Mutating a nanobody against an antibiotic biosynthesis monooxygenase

The target is an antibiotic biosynthesis monooxygenase from Actinomycetota, or possibly one domain of it. The site runs along a helical stretch and into the loop that follows, mixing leucines with charged side chains.

Target sequence: MSIVVVATAFPVPEHRAEVIAAFEEAITRVHDEPGVERYALHEGPDRLVMIEEYESAEARSEHLKGKALGDLRSALEGKLSSALDVQVLTPHPAGDPQKGAL

Starting nanobody (VHH): QVQLQESGGGLVQPGGSLRLSCAASGFTIDDYTMSWVRQAPGEGREWVSDILSEGGVIFYADSVKGRFTIARDNVKNTLYLLMDSLKSDDTAVYYCARSDKQFGFGVASAYDHWGQGTQVTVSS

The two are predicted to dock like this:
Amino acid sequence: MSIVVVATAFPVPEHRAEVIAAFEEAITRVHDEPGVERYALHEGPDRLVMIEEYESAEARSEHLKGKALGDLRSALEGKLSSALDVQVLTPHPAGDPQKGAL
Amino acid sequence: QVQLQESGGGLVQPGGSLRLSCAASGFTIDDYTMSWVRQAPGEGREWVSDILSEGGVIFYADSVKGRFTIARDNVKNTLYLLMDSLKSDDTAVYYCARSDKQFGFGVASAYDHWGQGTQVTVSS
Repeated sequence: MSIVVVATAFPVPEHRAEVIAAFEEAITRVHDEPGVERYALHEGPDRLVMIEEYESAEARSEHLKGKALGDLRSALEGKLSSALDVQVLTPHPAGDPQKGAL
Repeated sequence: QVQLQESGGGLVQPGGSLRLSCAASGFTIDDYTMSWVRQAPGEGREWVSDILSEGGVIFYADSVKGRFTIARDNVKNTLYLLMDSLKSDDTAVYYCARSDKQFGFGVASAYDHWGQGTQVTVSS
């Protein structure tokens, strides 16, 4: 069963560029991890949102233990204004296959 | 009431080892992300290590990787920090902290409860 994750970061404004760079570095490594179907950064005015998809709970578990996430954790230290918000979701496909599913 | 009580600090020579304990009450420690955070004299708080509720995933600050080990004992409801190869730069008050979030990525506002701290002094 695939897993969708929405992770929201709130950078300290002075560190926003550094936080984006840290996510970009993580992206290049996470895309090589087995079972990662999507790992895509999105920008809002005061936040950054990673939209993630894993082919299974096992794939997500391995991502959590991976070096890329550990290095990201270290790179973000002191650069966020609040705790990372993580929503773990189950897909609910509906309607047009392209518009109603990831 | 949620309480966290650190112990095990002390004076140690460079290269020495210490084991810090954090006894938790009022909650089950494996239900939360637990962290060690330290504060050297005249400095801000510095994150040391996390152990996440999800899967027991562990993170370390670069300054302590390979020297420190975080662990928890769910039977004793106690968090540990095993510190090896101690250096003078490790001198600080060490705090145990609980996060109300699944990930406590390095922000002071991520911790909803703190212990009183235990002093570690590394000196020749």

Numbering is sequential along each chain rather than by an antibody scheme. Every structure and every effect on binding here is a computational call, not a measurement.

At the start, the binder's CDR2 makes salt bridges from Asp50 to target Arg73 and from Glu54 to target Arg60. Binder Glu54 and Val57 touch target Leu64, while binder Phe59 lies across target Leu69, Gly70 and Arg73. In CDR3, Lys101 meets target Ala83, and Phe105 meets target Leu69 and Leu84. Framework Trp47 rests against target Arg73 and Glu77. This sequence is the current lead until a design beats it.

1. Per the model, binding after V57M+F105D moves sharply downward relative to the current lead. No reliable pose emerges, so the new contacts are unknown. Putting a charged aspartate where the binder's ring met target Leu69 and Leu84 is plausibly costly, but the longer methionine beside target Leu64 may contribute.

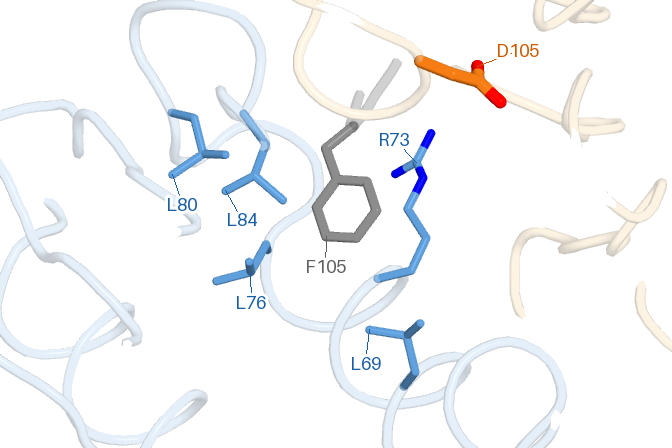
F105D overlaid on the earlier pose, with the old side chain gray, the new one orange, and target residues including Leu69 and Leu84 blue. Throughout, dashed lines are the polar contacts of just the one model drawn; the description keeps to bonds found in a majority of the models.

2. F59N+G106L, placed in the current lead, shifts predicted binding very unfavorably. The model cannot settle on a complex. Asparagine lacks the broad face that covered target Leu69, Gly70 and Arg73, and leucine adds bulk where binder Gly106 only grazed that arginine. Either could be responsible.

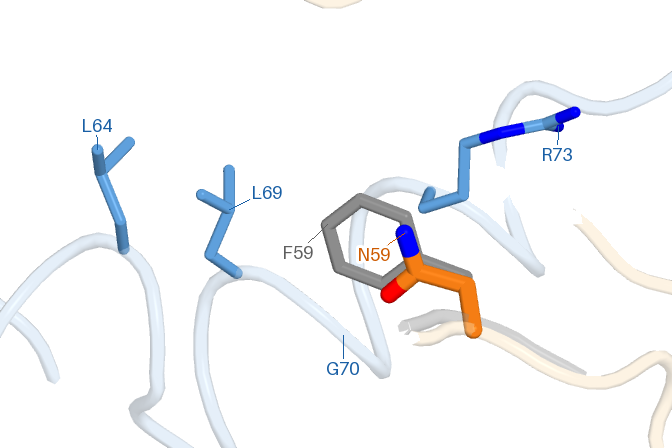
F59N overlaid on the earlier pose, with target Leu64, Leu69, Gly70 and Arg73.

3. F59E+V107I likely makes the nanobody a much looser binder, with no dependable pose predicted. A glutamate near target Arg73 might look attractive, but it costs the ring's packing and puts charge beside target Leu69. The milder change at binder Val107, which brushed target Leu80, cannot be judged separately.

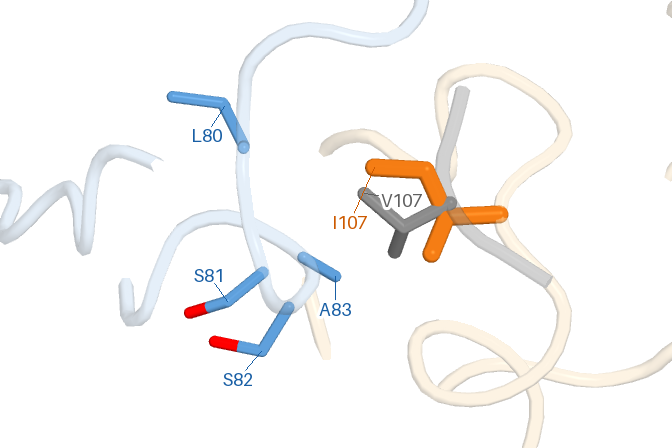
V107I beside target Leu80, Ser81, Ser82 and Ala83.

4. With F59N alone, the binder is predicted to grip the target far worse. Again it cannot be placed reliably, so this mutation is enough to produce the kind of loss seen in design 2. Glycine leaves a flat spot on a helix, and a phenyl ring probably covers the one at target Gly70 better than a small amide can.

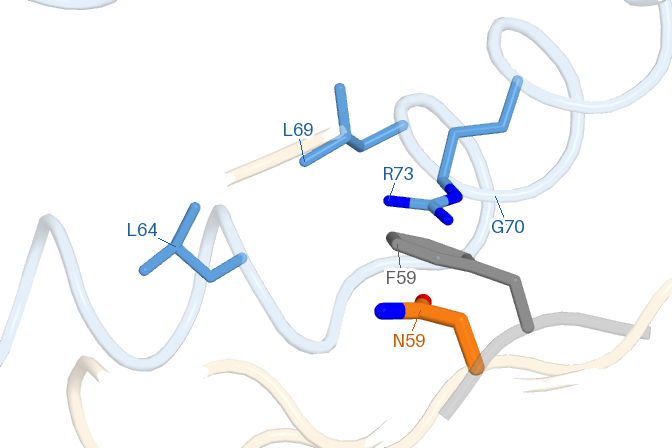
F59N beside target Leu64, Leu69, Gly70 and Arg73.

5. With K101F+G106Y, the modelled binder holds the target much less firmly. Binder Lys101 lay against target Ala83, Gly106 sat near target Arg73, and neither replacement has a trustworthy position. The rings may crowd the interface, or losing glycine may restrict CDR3's shape.

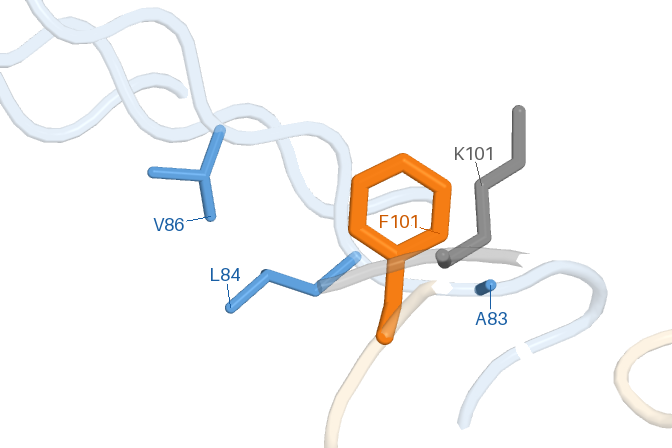
K101F overlaid on the earlier pose, with target Ala83, Leu84 and Val86.

6. According to the prediction, the G55A+V57A variant binds better than the current lead, and it takes over. Binder Ala55 lightly touches target Leu64, where glycine had no consistent contact, and binder Ala57 keeps valine's contact with that leucine. Small nonpolar groups may let CDR2 fit neatly against the helix, though the credit belongs to the pair.

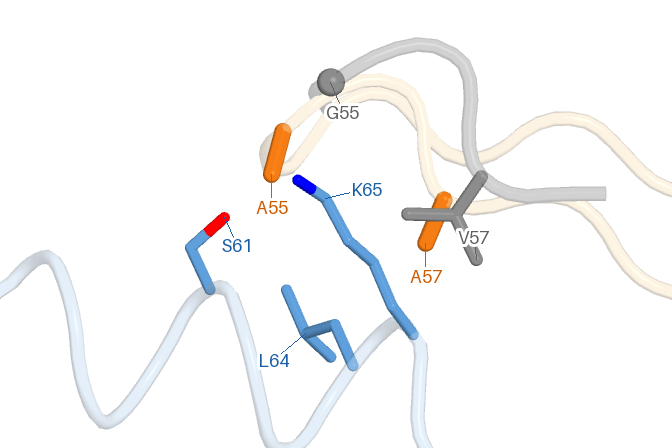
G55A+V57A beside target Ser61, Leu64 and Lys65.

7. Per the model, binding after A57Y+V107Q moves steeply downward. There is no convincing complex to inspect. Tyrosine may be too large for alanine's place against target Leu64, while glutamine brings a polar amide to where binder Val107 packed against target Leu80.

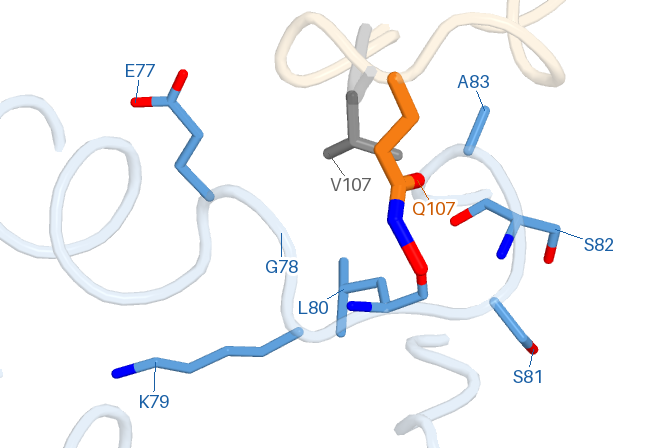
V107Q with the target loop from Glu77 to Ala83.

8. Q102L+A108L, placed in the current lead, shifts predicted binding favorably, and both mutations are kept. Binder Leu102 skims target Arg60 and Val86, where glutamine had no stable contact, and position 108 gives up a faint touch on target Glu77. The pose also moves: binder Ala55 now packs against target Ser61 and Leu64, and binder Ala57 reaches target Lys65. Binder Glu54 leaves target Leu64, and binder Ala110 leaves target Ser82. The gain may owe more to this reseating than to the leucines' own contacts.

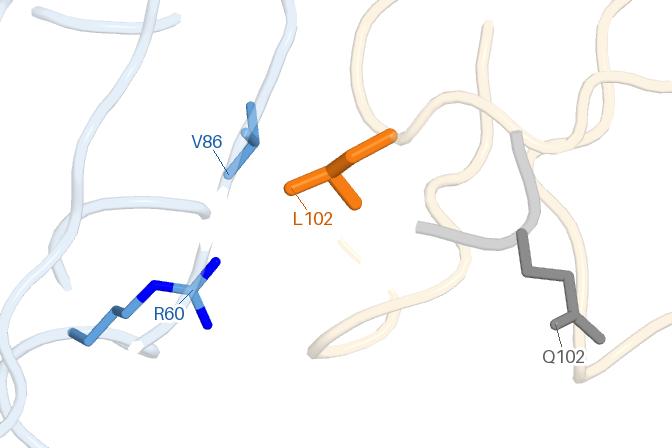
Q102L near target Arg60 and Val86, with the old binder overlaid on the new pose.

9. D50Q is expected to make the binder neither tighter nor looser, so the current lead stays. The salt bridge to target Arg73 disappears, as do contacts elsewhere, including a backbone hydrogen bond from binder Phe103 to target Leu84. Binder Val107 picks up target Ala83. The bridge may be worth little overall, since pairing charges also means stripping water from them.

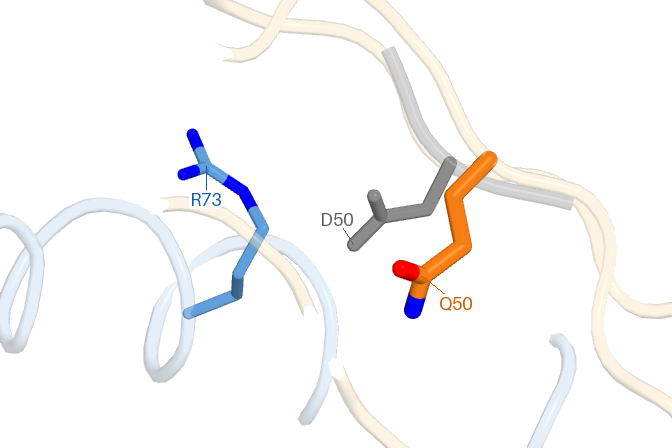
D50Q beside target Arg73.

10. With E54N, the computed grip on the target is far worse. Binder Glu54 paired with target Arg60, and the shorter, neutral asparagine yields no reliable pose. This salt bridge appears to matter much more than the one at binder position 50, presumably needing glutamate's charge, its reach or both.

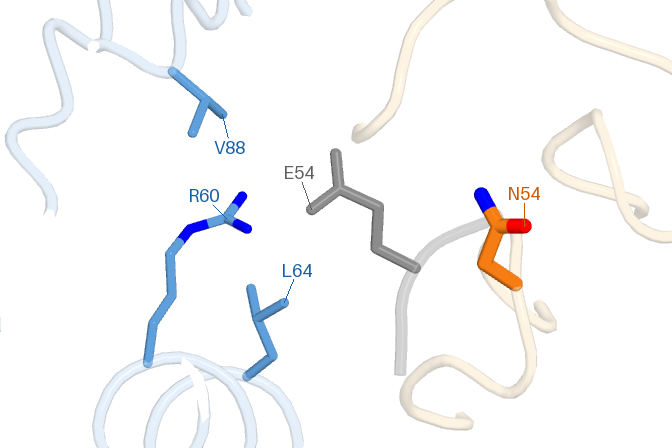
E54N overlaid on the earlier pose, with target Arg60, Leu64 and Val88.

11. With G104V, the binder holds the target more firmly in the model, and this becomes the current lead. Valine only grazes target Ala83, as glycine did. Binder Val107 trades target Ser81 for Ala83, and binder Trp47 loses target Glu77. These contacts hardly explain the gain; a branched residue may stiffen CDR3 in a useful shape.

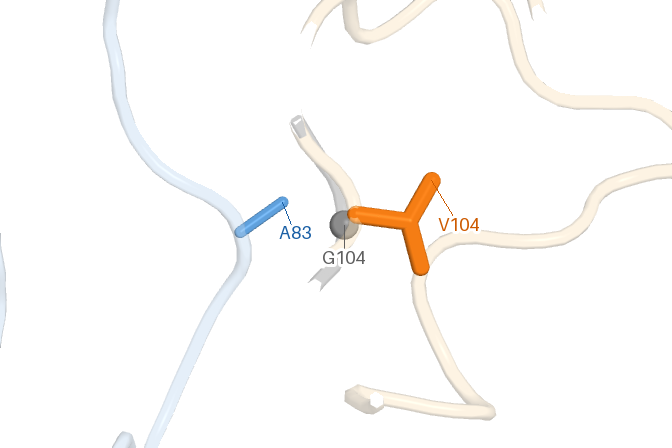
G104V beside target Ala83.

12. According to the prediction, the F105P variant binds worse than the current lead. Proline retains contact with target Arg73, Leu76 and Leu80 but misses Leu84. Binder Phe103 also swaps target Leu64 and Val86 for Arg73. Proline's shorter reach and constrained backbone probably disturb the loop's nonpolar packing.

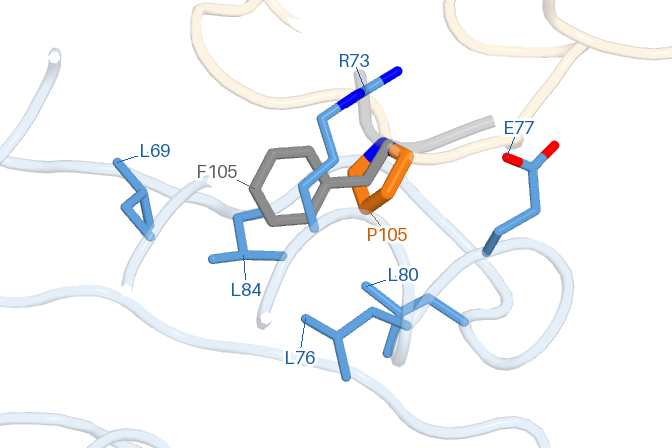
F105P among target residues including Arg73, Leu76, Leu80 and Leu84.

13. Per the model, binding after A55S moves far downward. Binder Ser55 still meets target Leu64 but loses alanine's contact with target Ser61. That seems too little to explain so large a drop, although burying a hydroxyl without a hydrogen bond partner could be expensive.

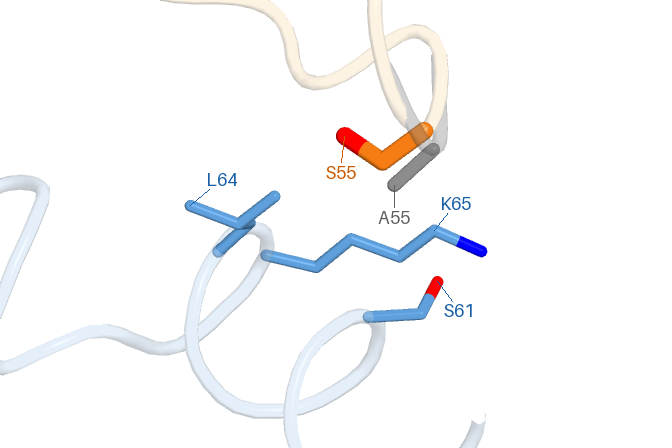
A55S beside target Ser61, Leu64 and Lys65.

14. F59N+G106Y, placed in the current lead, shifts modelled binding unfavorably. Binder Asn59 hydrogen bonds to the backbone of target Gly70, and binder Tyr106 leans on target Glu77. These gains apparently fail to repay the lost ring packing at 59 and binder Trp47's lost contact with target Arg73. The drop is milder than in design 4, but the lead has changed, so tyrosine cannot take the credit.

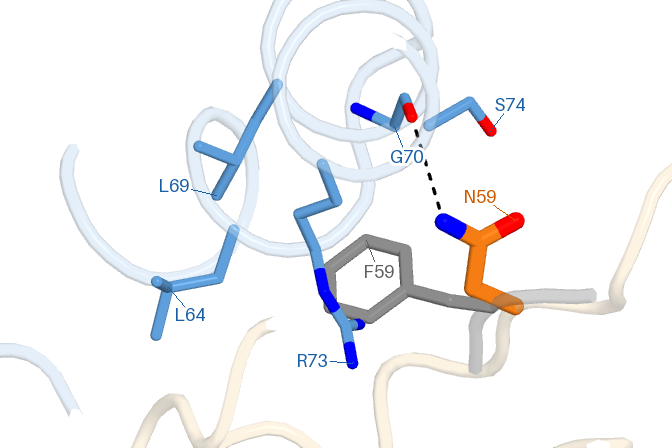
F59N with target Leu64, Leu69, Gly70, Arg73 and Ser74.

15. D50M+F105N is expected to make a much looser binder. Binder Met50 only brushes target Arg73, with no salt bridge. Binder Asn105 hydrogen bonds to that arginine but abandons target Leu76, Leu80 and Leu84, and packing around target Leu64 and Lys65 thins too. Since D50Q was tolerated, the missing ring is the likelier cause, though neither mutation is tested alone.

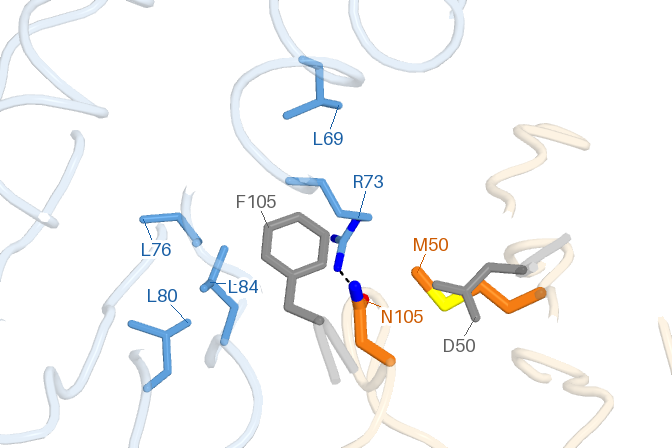
D50M+F105N with target Leu69, Arg73, Leu76, Leu80 and Leu84.

16. With F59Y+V107F, the predicted grip is far worse. Binder Tyr59 hydrogen bonds to the backbone of target Leu64 but loses target Leu69. Binder Phe107 adds target Ser81 to valine's contacts, while the backbone bond between binder Phe103 and target Leu84 breaks. Either larger side chain could be nudging the interface out of register.

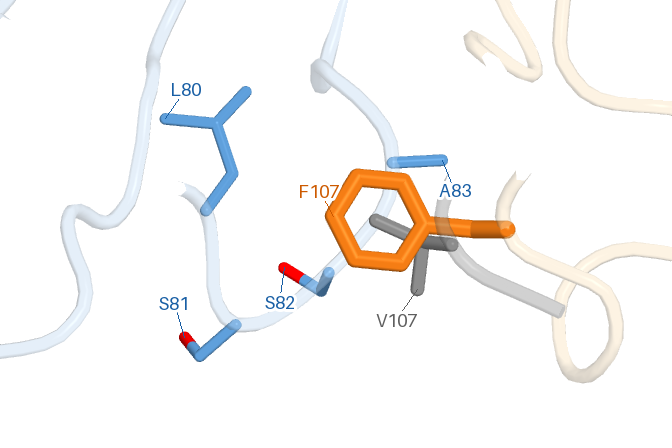
V107F beside target Leu80, Ser81, Ser82 and Ala83.

17. With E54R+L102G, the binder is computed to hold the target much less firmly. No credible pose results. Arginine puts positive charge opposite target Arg60, where repulsion would fit the lesson of E54N. Glycine also removes the side chain that skimmed target Arg60 and Val86, and may loosen CDR3.

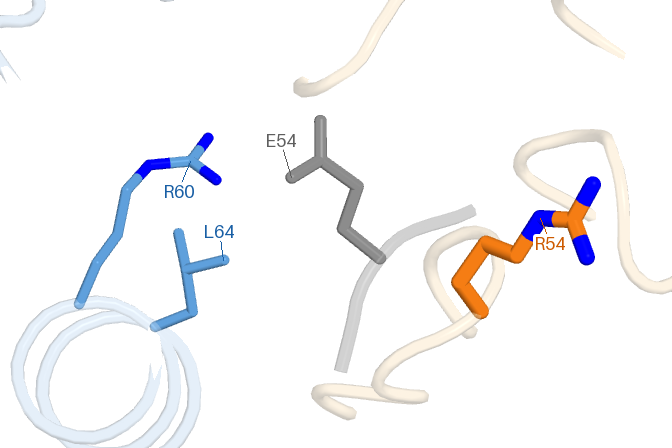
E54R overlaid on the earlier pose, with target Arg60 and Leu64.

18. According to the prediction, the F103L variant binds better than the current lead, and it is kept. Leucine preserves the backbone hydrogen bond to target Leu84 and the packing against target Leu84 and Val86, while giving up target Leu64 and Leu69. Lost contacts do not explain a gain, but the smaller side chain may fit with less strain.

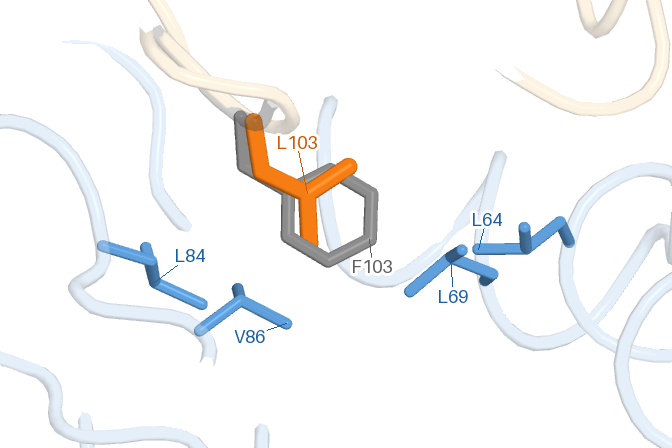
F103L with target Leu64, Leu69, Leu84 and Val86.

The best design overall is G55A+V57A+Q102L+F103L+G104V+A108L. Its interface is confidently modelled, and its predicted binding is far better than that of the starting nanobody.

Final sequence: QVQLQESGGGLVQPGGSLRLSCAASGFTIDDYTMSWVRQAPGEGREWVSDILSEAGAIFYADSVKGRFTIARDNVKNTLYLLMDSLKSDDTAVYYCARSDKLLVFGVLSAYDHWGQGTQVTVSS

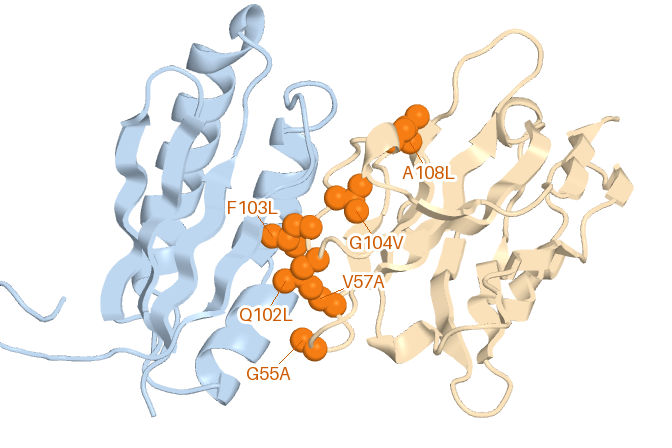
The final complex, with the target pale blue, the binder pale orange and the mutated side chains as orange spheres.

In CDR2, the predictions favor glutamate at 54 facing target Arg60, small nonpolar alanines at 55 and 57 around target Leu64, and phenylalanine at 59 across target Leu69, Gly70 and Arg73. Framework Trp47 also rests on that arginine, whereas the salt bridge from binder Asp50 looks dispensable.

In CDR3, they favor leucine at 103 with its backbone bonded to target Leu84, phenylalanine at 105 against target Leu69, Arg73, Leu76, Leu80 and Leu84, and valine over glycine at 104. Binder Lys101 and Val107 stay on the target loop around Ala83, though neither was mutated alone, and leucines at binder positions 102 and 108 help as a pair despite little direct contact.

The predictions argue against removing the negative charge at binder position 54, putting polar groups at 55, 59 or 105, or using proline at 105. New aromatic rings at 57, 101, 106 and 107 are also suspect, although each came with a second mutation. On this leucine-rich surface, the model tends to prefer well-fitted nonpolar packing to new side-chain hydrogen bonds gained at its expense.